The target was a carboxymuconolactone decarboxylase family protein from Shimia.

Target sequence: MPNFPLHTPETAPQKARMILEQTQKRLGFIPTMYAKQAEAPVLLETYRLVDAAFETTSLAPMERLVVLMTVSRYHNCDFCMSAHSWRAQASKLPNDLRNALRAGVPTGDIRLDALADFAHAMVDKRGEVSNADVQAFMDAGFDQRQALEIIVGIAAKIMTNFTNRLASTPPNPQFGSENLWTADPKTTETQG

Starting minibinder sequence: MTLDEFRLRLIEIAFSGSDAAVELFEEAKKQGYLTDEEIETLEKIKDSDDYIVKYREFLKELK

In silico complex, binder last:
């Protein structure tokens, strides 16, 4: 079984060390995802650039969170869903909104739900969304620029979701048990 | 920008480490969500270690 170590600044390849040290200072801990990505410094570096780029899009902070959680839930990424739950709680997001995003059910906000549906369709259909998918997105008040900006968020989450699924990234203790998320096990139906 | 969006953006910046805090604080001042004292507090927190923890505590006190 391949082992993907949880790096510290002391064990990490040199190119990742400064990132881990600066993150430790800023957060008070190293996200276990960063510790895993540090094995390949180019992945950690590139993820951080793409994540920062997504922050500069025309999507509002709540809209960015909806995209990130929708894509992470689609990929069954326990780490990312837990981390985003923690960030939502830290931001004092209403519990019913946070819980809807965690459960993958409609939030009740027409605009946010259309955004989630479009982000889901983009990953599920590998970009080959229907004209109807695009029209529903536009009808909710989004534009062509924002359809493309979502791709930046999807790219960021592929880099994180794939890391965490490949490397079995554990949640950080700092997230707290109330923010942990575990993908629902698929029930193997006994048909008949 | 709403107050809920301000909270989300603050935590987003703190987690990512992006250098967008100055713009955020200027927008919050423009919108009137925060007092001058609260803005000064946020600026001091930004210069400290573990500032995401301190921002979380700040947001608990914010109405």
């Amino acid at each position: 079984m391949p082992n993907f170590p949880l790096h510290t600044p002391e064990t990490a390849p040199q190119k990742a060390r400064m990132i881990l040290e600066q993150t430790q200072k800023r957060l008070g801990f190293i996200p276990t995802m960063y510790a895993k990505q540090a094995e390949a410094p180019v992945l950690l570096e590139t993820y951080r650039l793409v994540d920062a780029a997504f922050e500069t899009t025309s999507l509002a902070p709540m809209e960015r969170l909806v995209v990130l959680m929708t894509v992470s839930r689609y990929h069954n990424c326990d780490f990312c869903m837990s981390a985003h739950s923690w960030r939502a709680q830290a931001s004092k997001l209403p519990n019913d909104l946070r819980n809807a995003l965690r459960a993958g059910v409609p939030t009740g906000d027409i605009r946010l739900d259309a955004l989630a549906d479009f982000a889901h369709a983009m990953v599920d259909k590998r970009g080959e969304v229907s004209n109807a998918d695009v029209q529903a997105f536009m009808d909710a008040g989004f534009d062509q620029r924002q359809a493309l900006e979502i791709i930046v968020g999807i790219a960021a989450k592929i880099m994180t979701n794939f890391t965490n699924r490949l490397a079995s990234t554990p949640p950080n203790p700092q997230f707290g048990s109330e923010n942990l998320w575990t993908a629902d096990p698929k029930t193997t139906e006994t048909q008949g | 920008m709403t107050l809920d969006e301000f909270r989300l953006r603050l935590i987003e910046i703190a987690f990512s480490g992006s250098d967008a805090a100055v713009e955020l604080f200027e927008e919050a001042k423009k919108q009137g969500y925060l007092t001058d004292e609260e803005i000064e507090t946020l600026e001091k927190i930004k210069d400290s270690d573990d500032y995401i923890v301190k921002y979380r505590e700040f947001l608990k006190e914010l109405k």

All structures and binding outcomes reported here were predicted by computation rather than measured.

## Mutant 1: R56H/L59Y

The R56H/L59Y variant was predicted to bind far less strongly than the starting sequence, which remained the working design. In the binder's fourth helix, R56 had rested against target W86 and A90, while L59 only grazed target A90, S91 and K92. The mutant could not be placed reliably on the target. Two rings may have fitted this edge poorly, although their effects could not be separated.

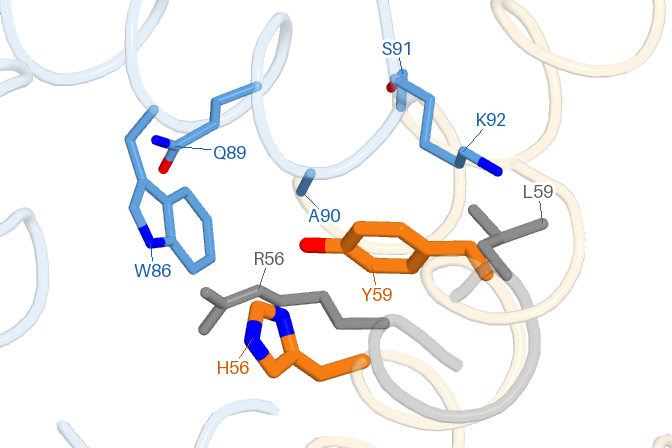
R56H/L59Y laid onto the earlier pose near target W86, A90, S91 and K92, with old side chains gray, new ones orange and target residues blue. Here and below, any dashes link polar atoms that lie close in one sampled model; the description keeps to bonds found in a majority of the models.

## Mutant 2: E5R/S18L

Following E5R/S18L, the modelled complex showed severely impaired binding. E5, in the binder's first helix, had lain against target P61, and loop residue S18 had hydrogen-bonded to target E55. No dependable binding mode emerged. Leucine cannot form that side-chain bond and arginine reversed the charge at position 5, so either could have contributed.

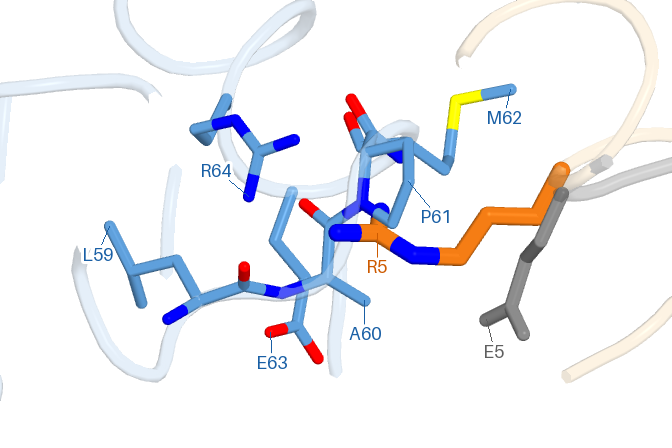
E5R laid onto the earlier pose near target P61, M62 and R64.

## Mutant 3: E5T/I11Y

The predicted interface of E5T/I11Y was far worse than that of the working design. T5 kept the contact with target P61. In the same helix, I11 had nestled against target R87, A90 and S91, but Y11 retained only R87 and A90. Binder F15 also lost target R87, and binder R56 lost target W86 and A90, suggesting that the bulky tyrosine disturbed neighboring packing.

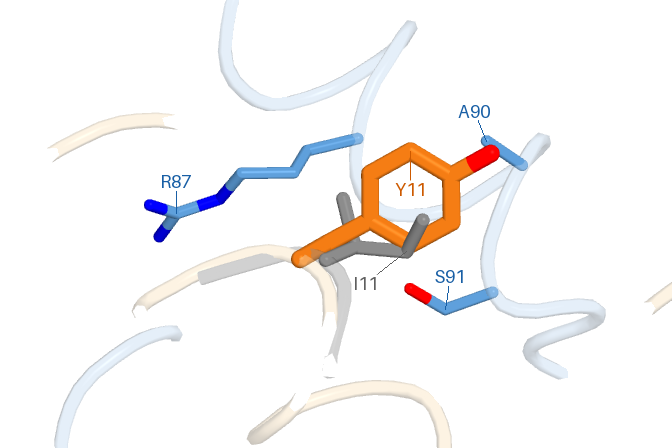
I11Y beside target R87, A90 and S91.

## Mutant 4: E5L/E12N

In the E5L/E12N variant, predicted recognition of the target was much poorer, and the binder's position was uncertain. E5 had touched target P61, and first-helix E12 had formed a salt bridge with target R64 despite lying near the like-charged target E55. Losing that bridge to a shorter, neutral asparagine was a plausible cause, although position 5 lost its charge too.

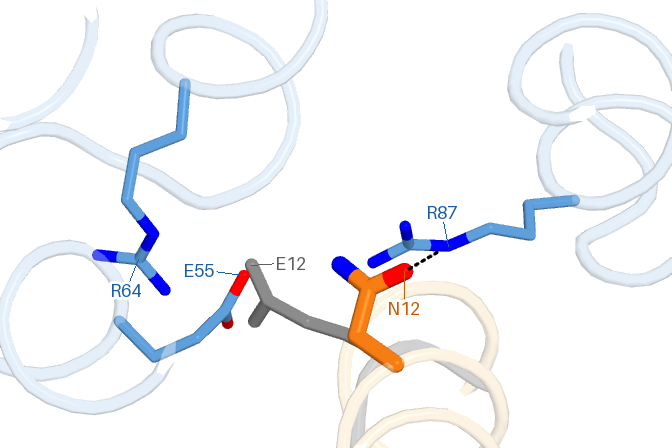
E12N with target E55, R64 and R87.

## Mutant 5: E5D/L8F

The E5D/L8F variant was predicted to bind more strongly and became the working design. D5 preserved the negative charge and the contact with target P61. L8, in the first helix, had occupied a largely hydrophobic patch formed by target P61, M62, S91 and L93; F8 kept these contacts and also reached target L65. Binder R7 lost target S91, and binder F15 lost target L27. Fuller coverage of the patch may have helped, but neither substitution was tested alone.

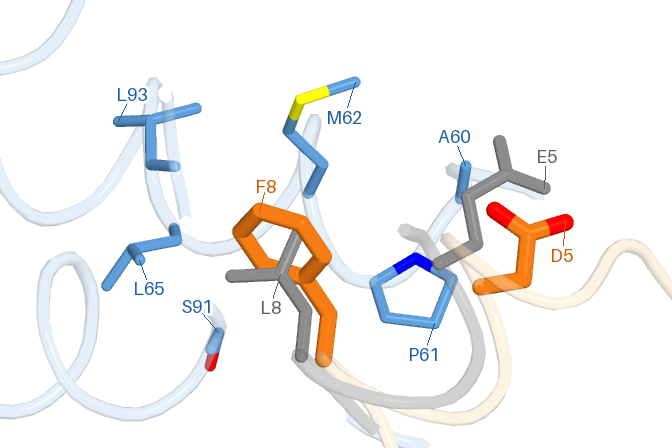
E5D/L8F with target P61, M62, L65, S91 and L93.

## Mutant 6: F15L/D50Y

Following F15L/D50Y, predicted binding was greatly impaired, with no reliable placement of the binder. First-helix F15 had lain against target W86, R87 and F175, its backbone hydrogen-bonded to target R26. Loop residue D50 had bonded to the backbones of target K25 and G28. Leucine probably offered too little surface for the aromatic site, while tyrosine may have crowded the backbone contacts.

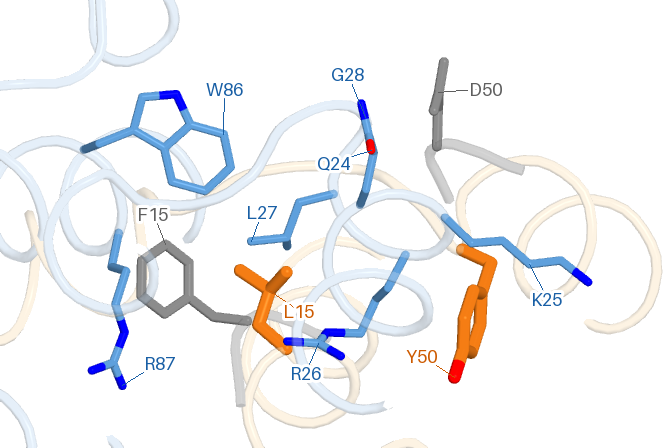
F15L/D50Y laid onto the earlier pose near target K25, R26, G28, W86 and R87.

## Mutant 7: R7L/G17A

The R7L/G17A interface was computed to be far worse than that of the working design. First-helix R7 had touched target K92, and loop residue G17 only brushed target R26. These sparse contacts did not explain why the mutant lacked a credible pose. Glycine permits backbone angles that other residues resist, so the binder's loop may have depended on it.

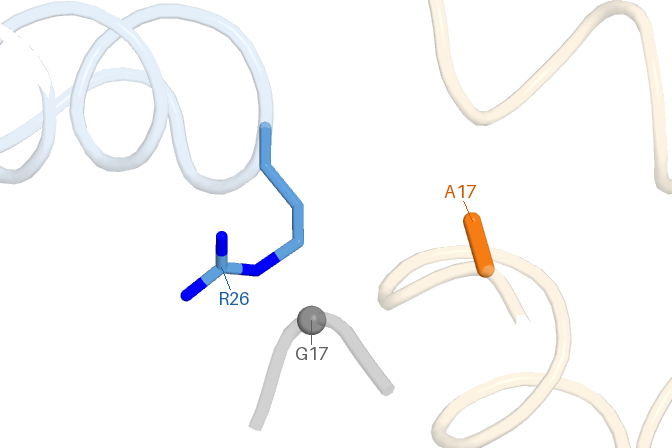
G17A laid onto the earlier pose beside target R26.

## Mutant 8: R9Q/S16G

In the R9Q/S16G variant, modelled recognition was much poorer. Both positions lay in the first helix. Q9 still touched target P61 but lacked the salt bridge from R9 to target E55, and G16 lacked the hydrogen bond from S16 to the same glutamate. The bond from binder S18 to target E55 disappeared as well. Stripping this carboxylate of its partners probably outweighed any relief of repulsion between binder R9 and target R64.

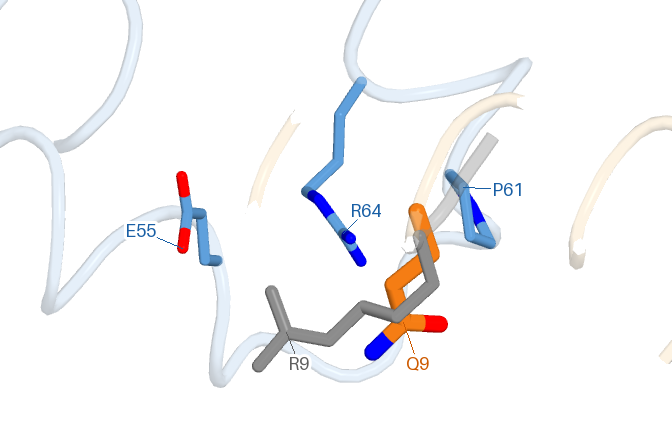
R9Q with target E55, P61 and R64.

## Mutant 9: E57D

The E57D variant was predicted to bind more strongly and was adopted as the working design. Neither glutamate nor the shorter aspartate at this fourth-helix position made a persistent contact with the target. Elsewhere, binder F15 lost target W86, and binder R7 came near the like-charged target K92. The contacts did not account for the gain, which may have arisen within the binder itself.

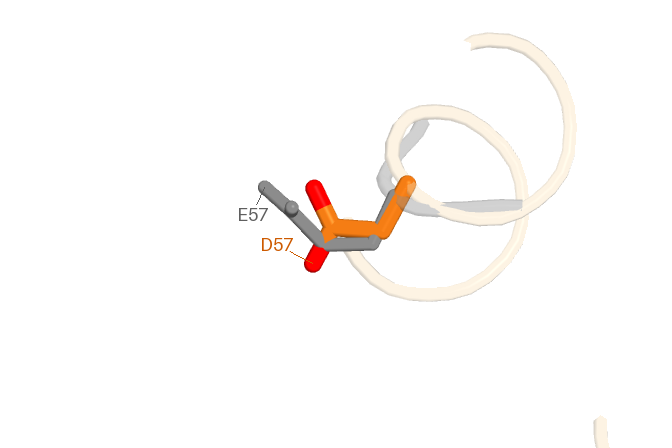
E57D, with no target residue close enough to be drawn.

## Mutant 10: S16K

Following S16K, the complex showed impaired binding in the prediction, and serine was retained. K16 replaced the hydrogen bond to target E55 with packing against target D51 and E55 and a salt bridge to D51, but it also brought a positive charge near target R87. Binder D49 gained a salt bridge with target K25, while binder D50 lost its bond to target G28. The new ion pairs apparently did not repay the repulsion and lost hydrogen bonds.

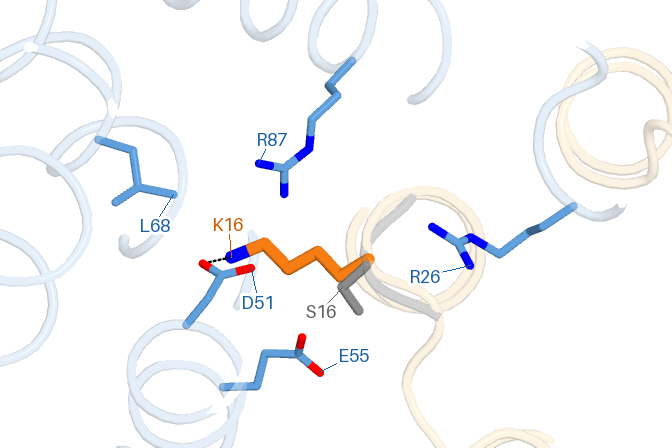
S16K with target D51, E55 and R87.

## Mutant 11: G17Y/D50W

The predicted interface of G17Y/D50W was far worse than that of the working design, and no trustworthy pose was obtained. G17 had skirted target R26, and D50 had held the backbone at target K25 and G28. Both binder loop positions had now fared badly twice, always in double mutants, consistent with a preference for the original small residues.

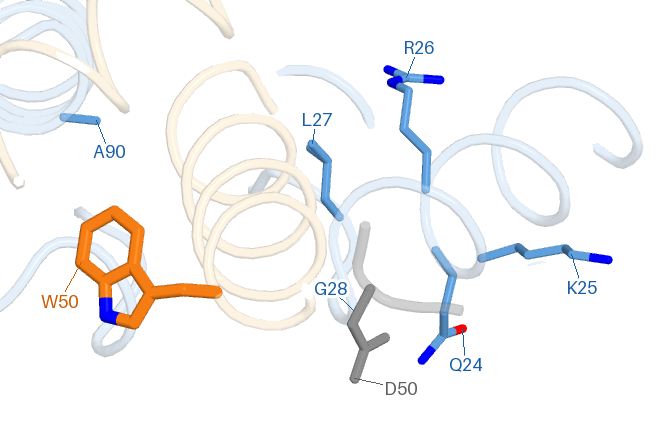
D50W laid onto the earlier pose near target K25, R26 and G28.

## Mutant 12: F8L/F15W

In the F8L/F15W variant, predicted recognition of the target was better, and this mutant became the working design. Restoring L8 gave up target L65 but kept the rest of that patch. Whereas F15 had packed only against target R87, W15 reached target L27, F29, P31, W86, R87 and F175 and retained the backbone bond to target R26. Binder D5 gained a hydrogen bond to the backbone of target M62, and binder S18 lost its bond to target E55. The larger indole plausibly filled the hydrophobic site better, although its contribution was not isolated.

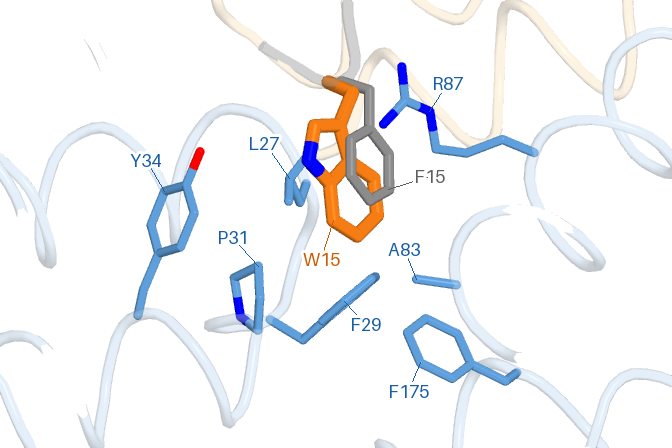
F15W among target L27, F29, P31, R87 and F175.

## Mutant 13: W15F/I52A

The W15F/I52A variant was predicted to bind less strongly. F15 kept its backbone bond to target R26 but packed only against target L27. In the fourth helix, A52 likewise kept a backbone bond to target R26 but lost the contacts of I52 with target L27 and W86. Shrinking both side chains probably left their shared site underfilled, despite a new salt bridge from binder E12 to target R87.

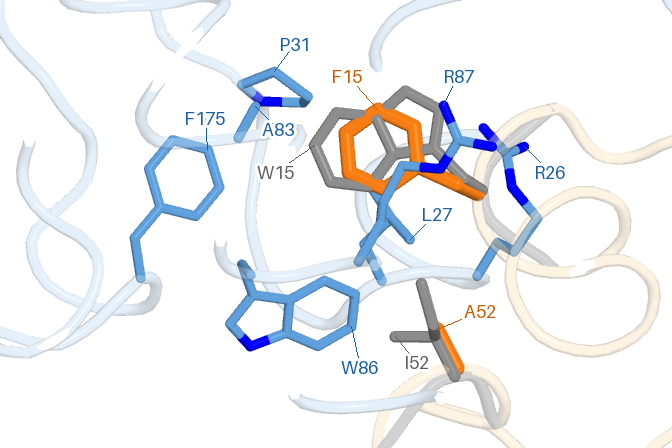
W15F/I52A with target R26, L27, P31, W86, R87 and F175.

## Mutant 14: I11K

Following I11K, modelled binding was severely impaired, and the binder found no well-defined position. I11 had fitted against target R87, A90 and S91. Lysine presumably introduced a poorly solvated charge beside the target arginine. Together with the tyrosine result, this single substitution suggested a need for a compact, nonpolar side chain.

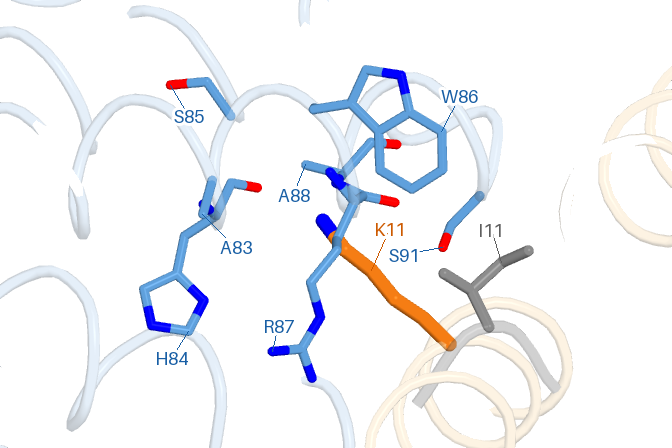
I11K laid onto the earlier pose near target W86, R87 and S91.

## Mutant 15: R56Q/L59F

The R56Q/L59F interface was computed to be far worse than that of the working design. Q56 kept the contact with target A90, and F59 pressed against target A90, S91 and K92, which leucine had scarcely reached. However, binder W15 lost target F29, and binder I52 lost its backbone bond to target R26. As in mutant 1, a ring at position 59 may have displaced the binder, but both mutants also lacked R56.

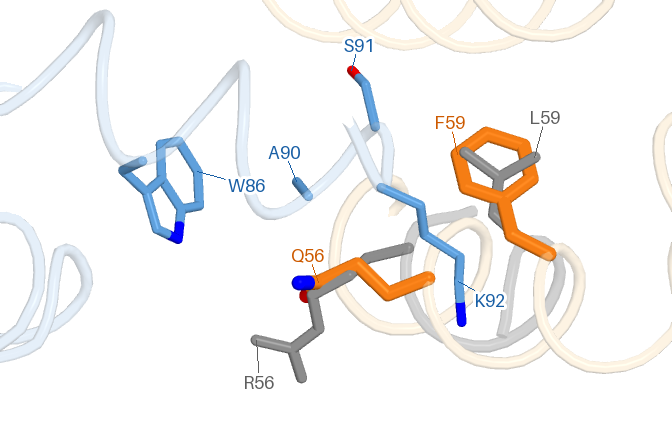
R56Q/L59F with target W86, A90, S91 and K92.

## Mutant 16: L8M/I52V

In the L8M/I52V variant, predicted recognition was poorer. M8 kept the leucine's contacts and added target L65, while V52 kept the same partners as isoleucine. Binder D5 lost its bond to target M62. The contacts explained little, although a more flexible methionine or a smaller valine could have loosened the fit. Reaching target L65 was evidently no guarantee of improvement.

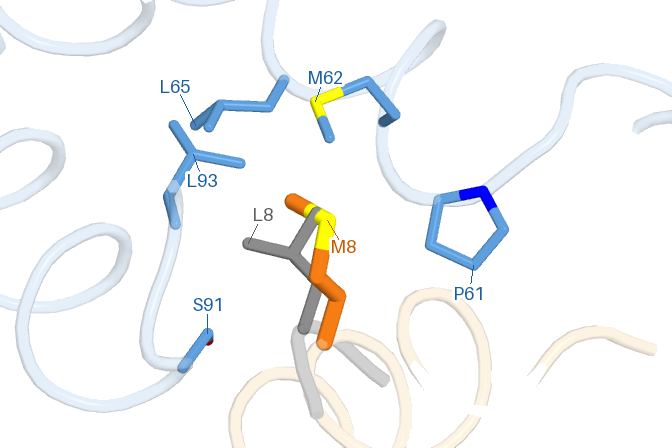
L8M with target P61, M62, L65, S91 and L93.

## Mutant 17: R7P/L8V

The R7P/L8V variant was predicted to bind less strongly. P7 still touched target S91, but the shorter V8 no longer reached target L93. Binder D4 and D5 lost their contacts with target M62, and binder W15 exchanged target F29 for A83. Proline and valine both suit helices poorly, so distortion of the first helix may have compounded the thinner packing.

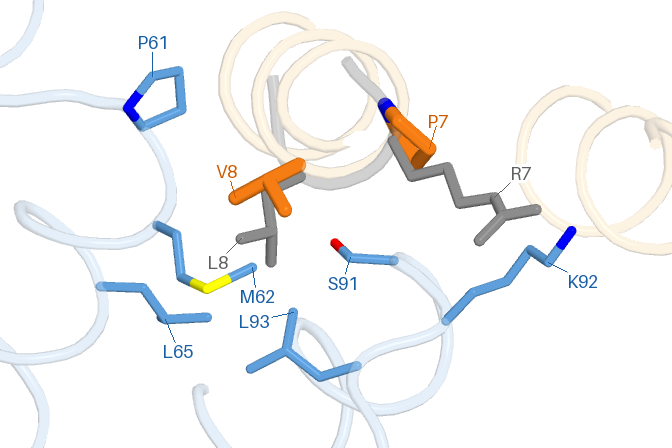
R7P/L8V with target P61, M62, S91 and L93.

## Mutant 18: L8Q/I11Q

Following L8Q/I11Q, predicted binding was greatly impaired, and the mutant could not be positioned with confidence. L8 and I11 had formed a nonpolar ridge against target P61, M62, R87, A90, S91 and L93. Burying two polar amides there would probably have cost hydration without supplying suitable hydrogen-bond partners.

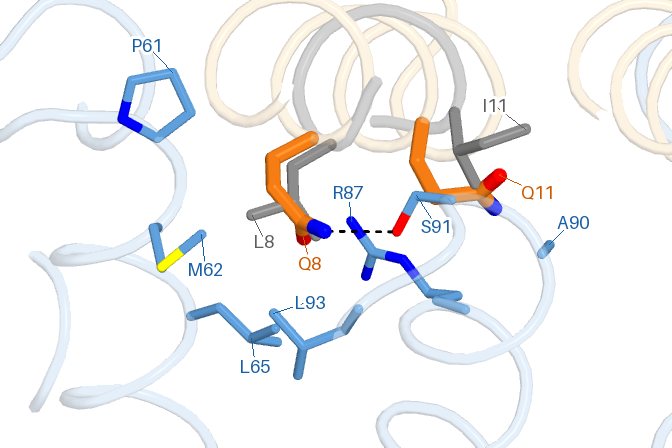
L8Q/I11Q with target P61, M62, R87, A90, S91 and L93.

## Final design and target preferences

The best design was mutant 12, which carried E5D/F15W/E57D relative to the start. It was predicted to bind far better than the starting design, with a confidently modelled interface.

Final sequence: MTLDDFRLRLIEIAWSGSDAAVELFEEAKKQGYLTDEEIETLEKIKDSDDYIVKYRDFLKELK

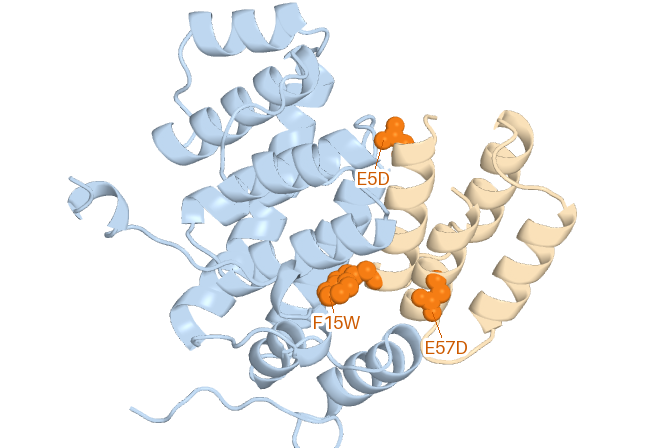
The final complex, with the target pale blue, the binder pale orange and the side chains that differ from the start as orange spheres.

The predictions favored a hydrophobic core built from binder positions 8, 11, 15 and 52. These called for leucine or phenylalanine at 8 against target P61, M62 and L93; isoleucine at 11 against target R87, A90 and S91; tryptophan at 15 among target L27, F29, P31, W86 and F175; and isoleucine at 52 against target L27 and W86.

Around this core, the predictions favored keeping binder R9 and S16 paired with target E55, binder E12 with target R64, and the short, acidic binder D5 beside target P61 and M62. Binder positions 14, 15 and 50 to 52 supplied hydrogen bonds to the target's K25 to G28 stretch, mostly through their backbones. Aspartate was preferred at binder position 57 for reasons that remained unclear.

The predictions disfavored polar or bulky replacements at binder position 11, smaller or polar residues elsewhere in the core, lysine at 11 or 16 near target R87, larger residues at loop positions 17 and 50, and aromatic rings at 59 combined with loss of R56. Most of these preferences came from double mutants, so those for positions 11, 16 and 57 had the most direct support.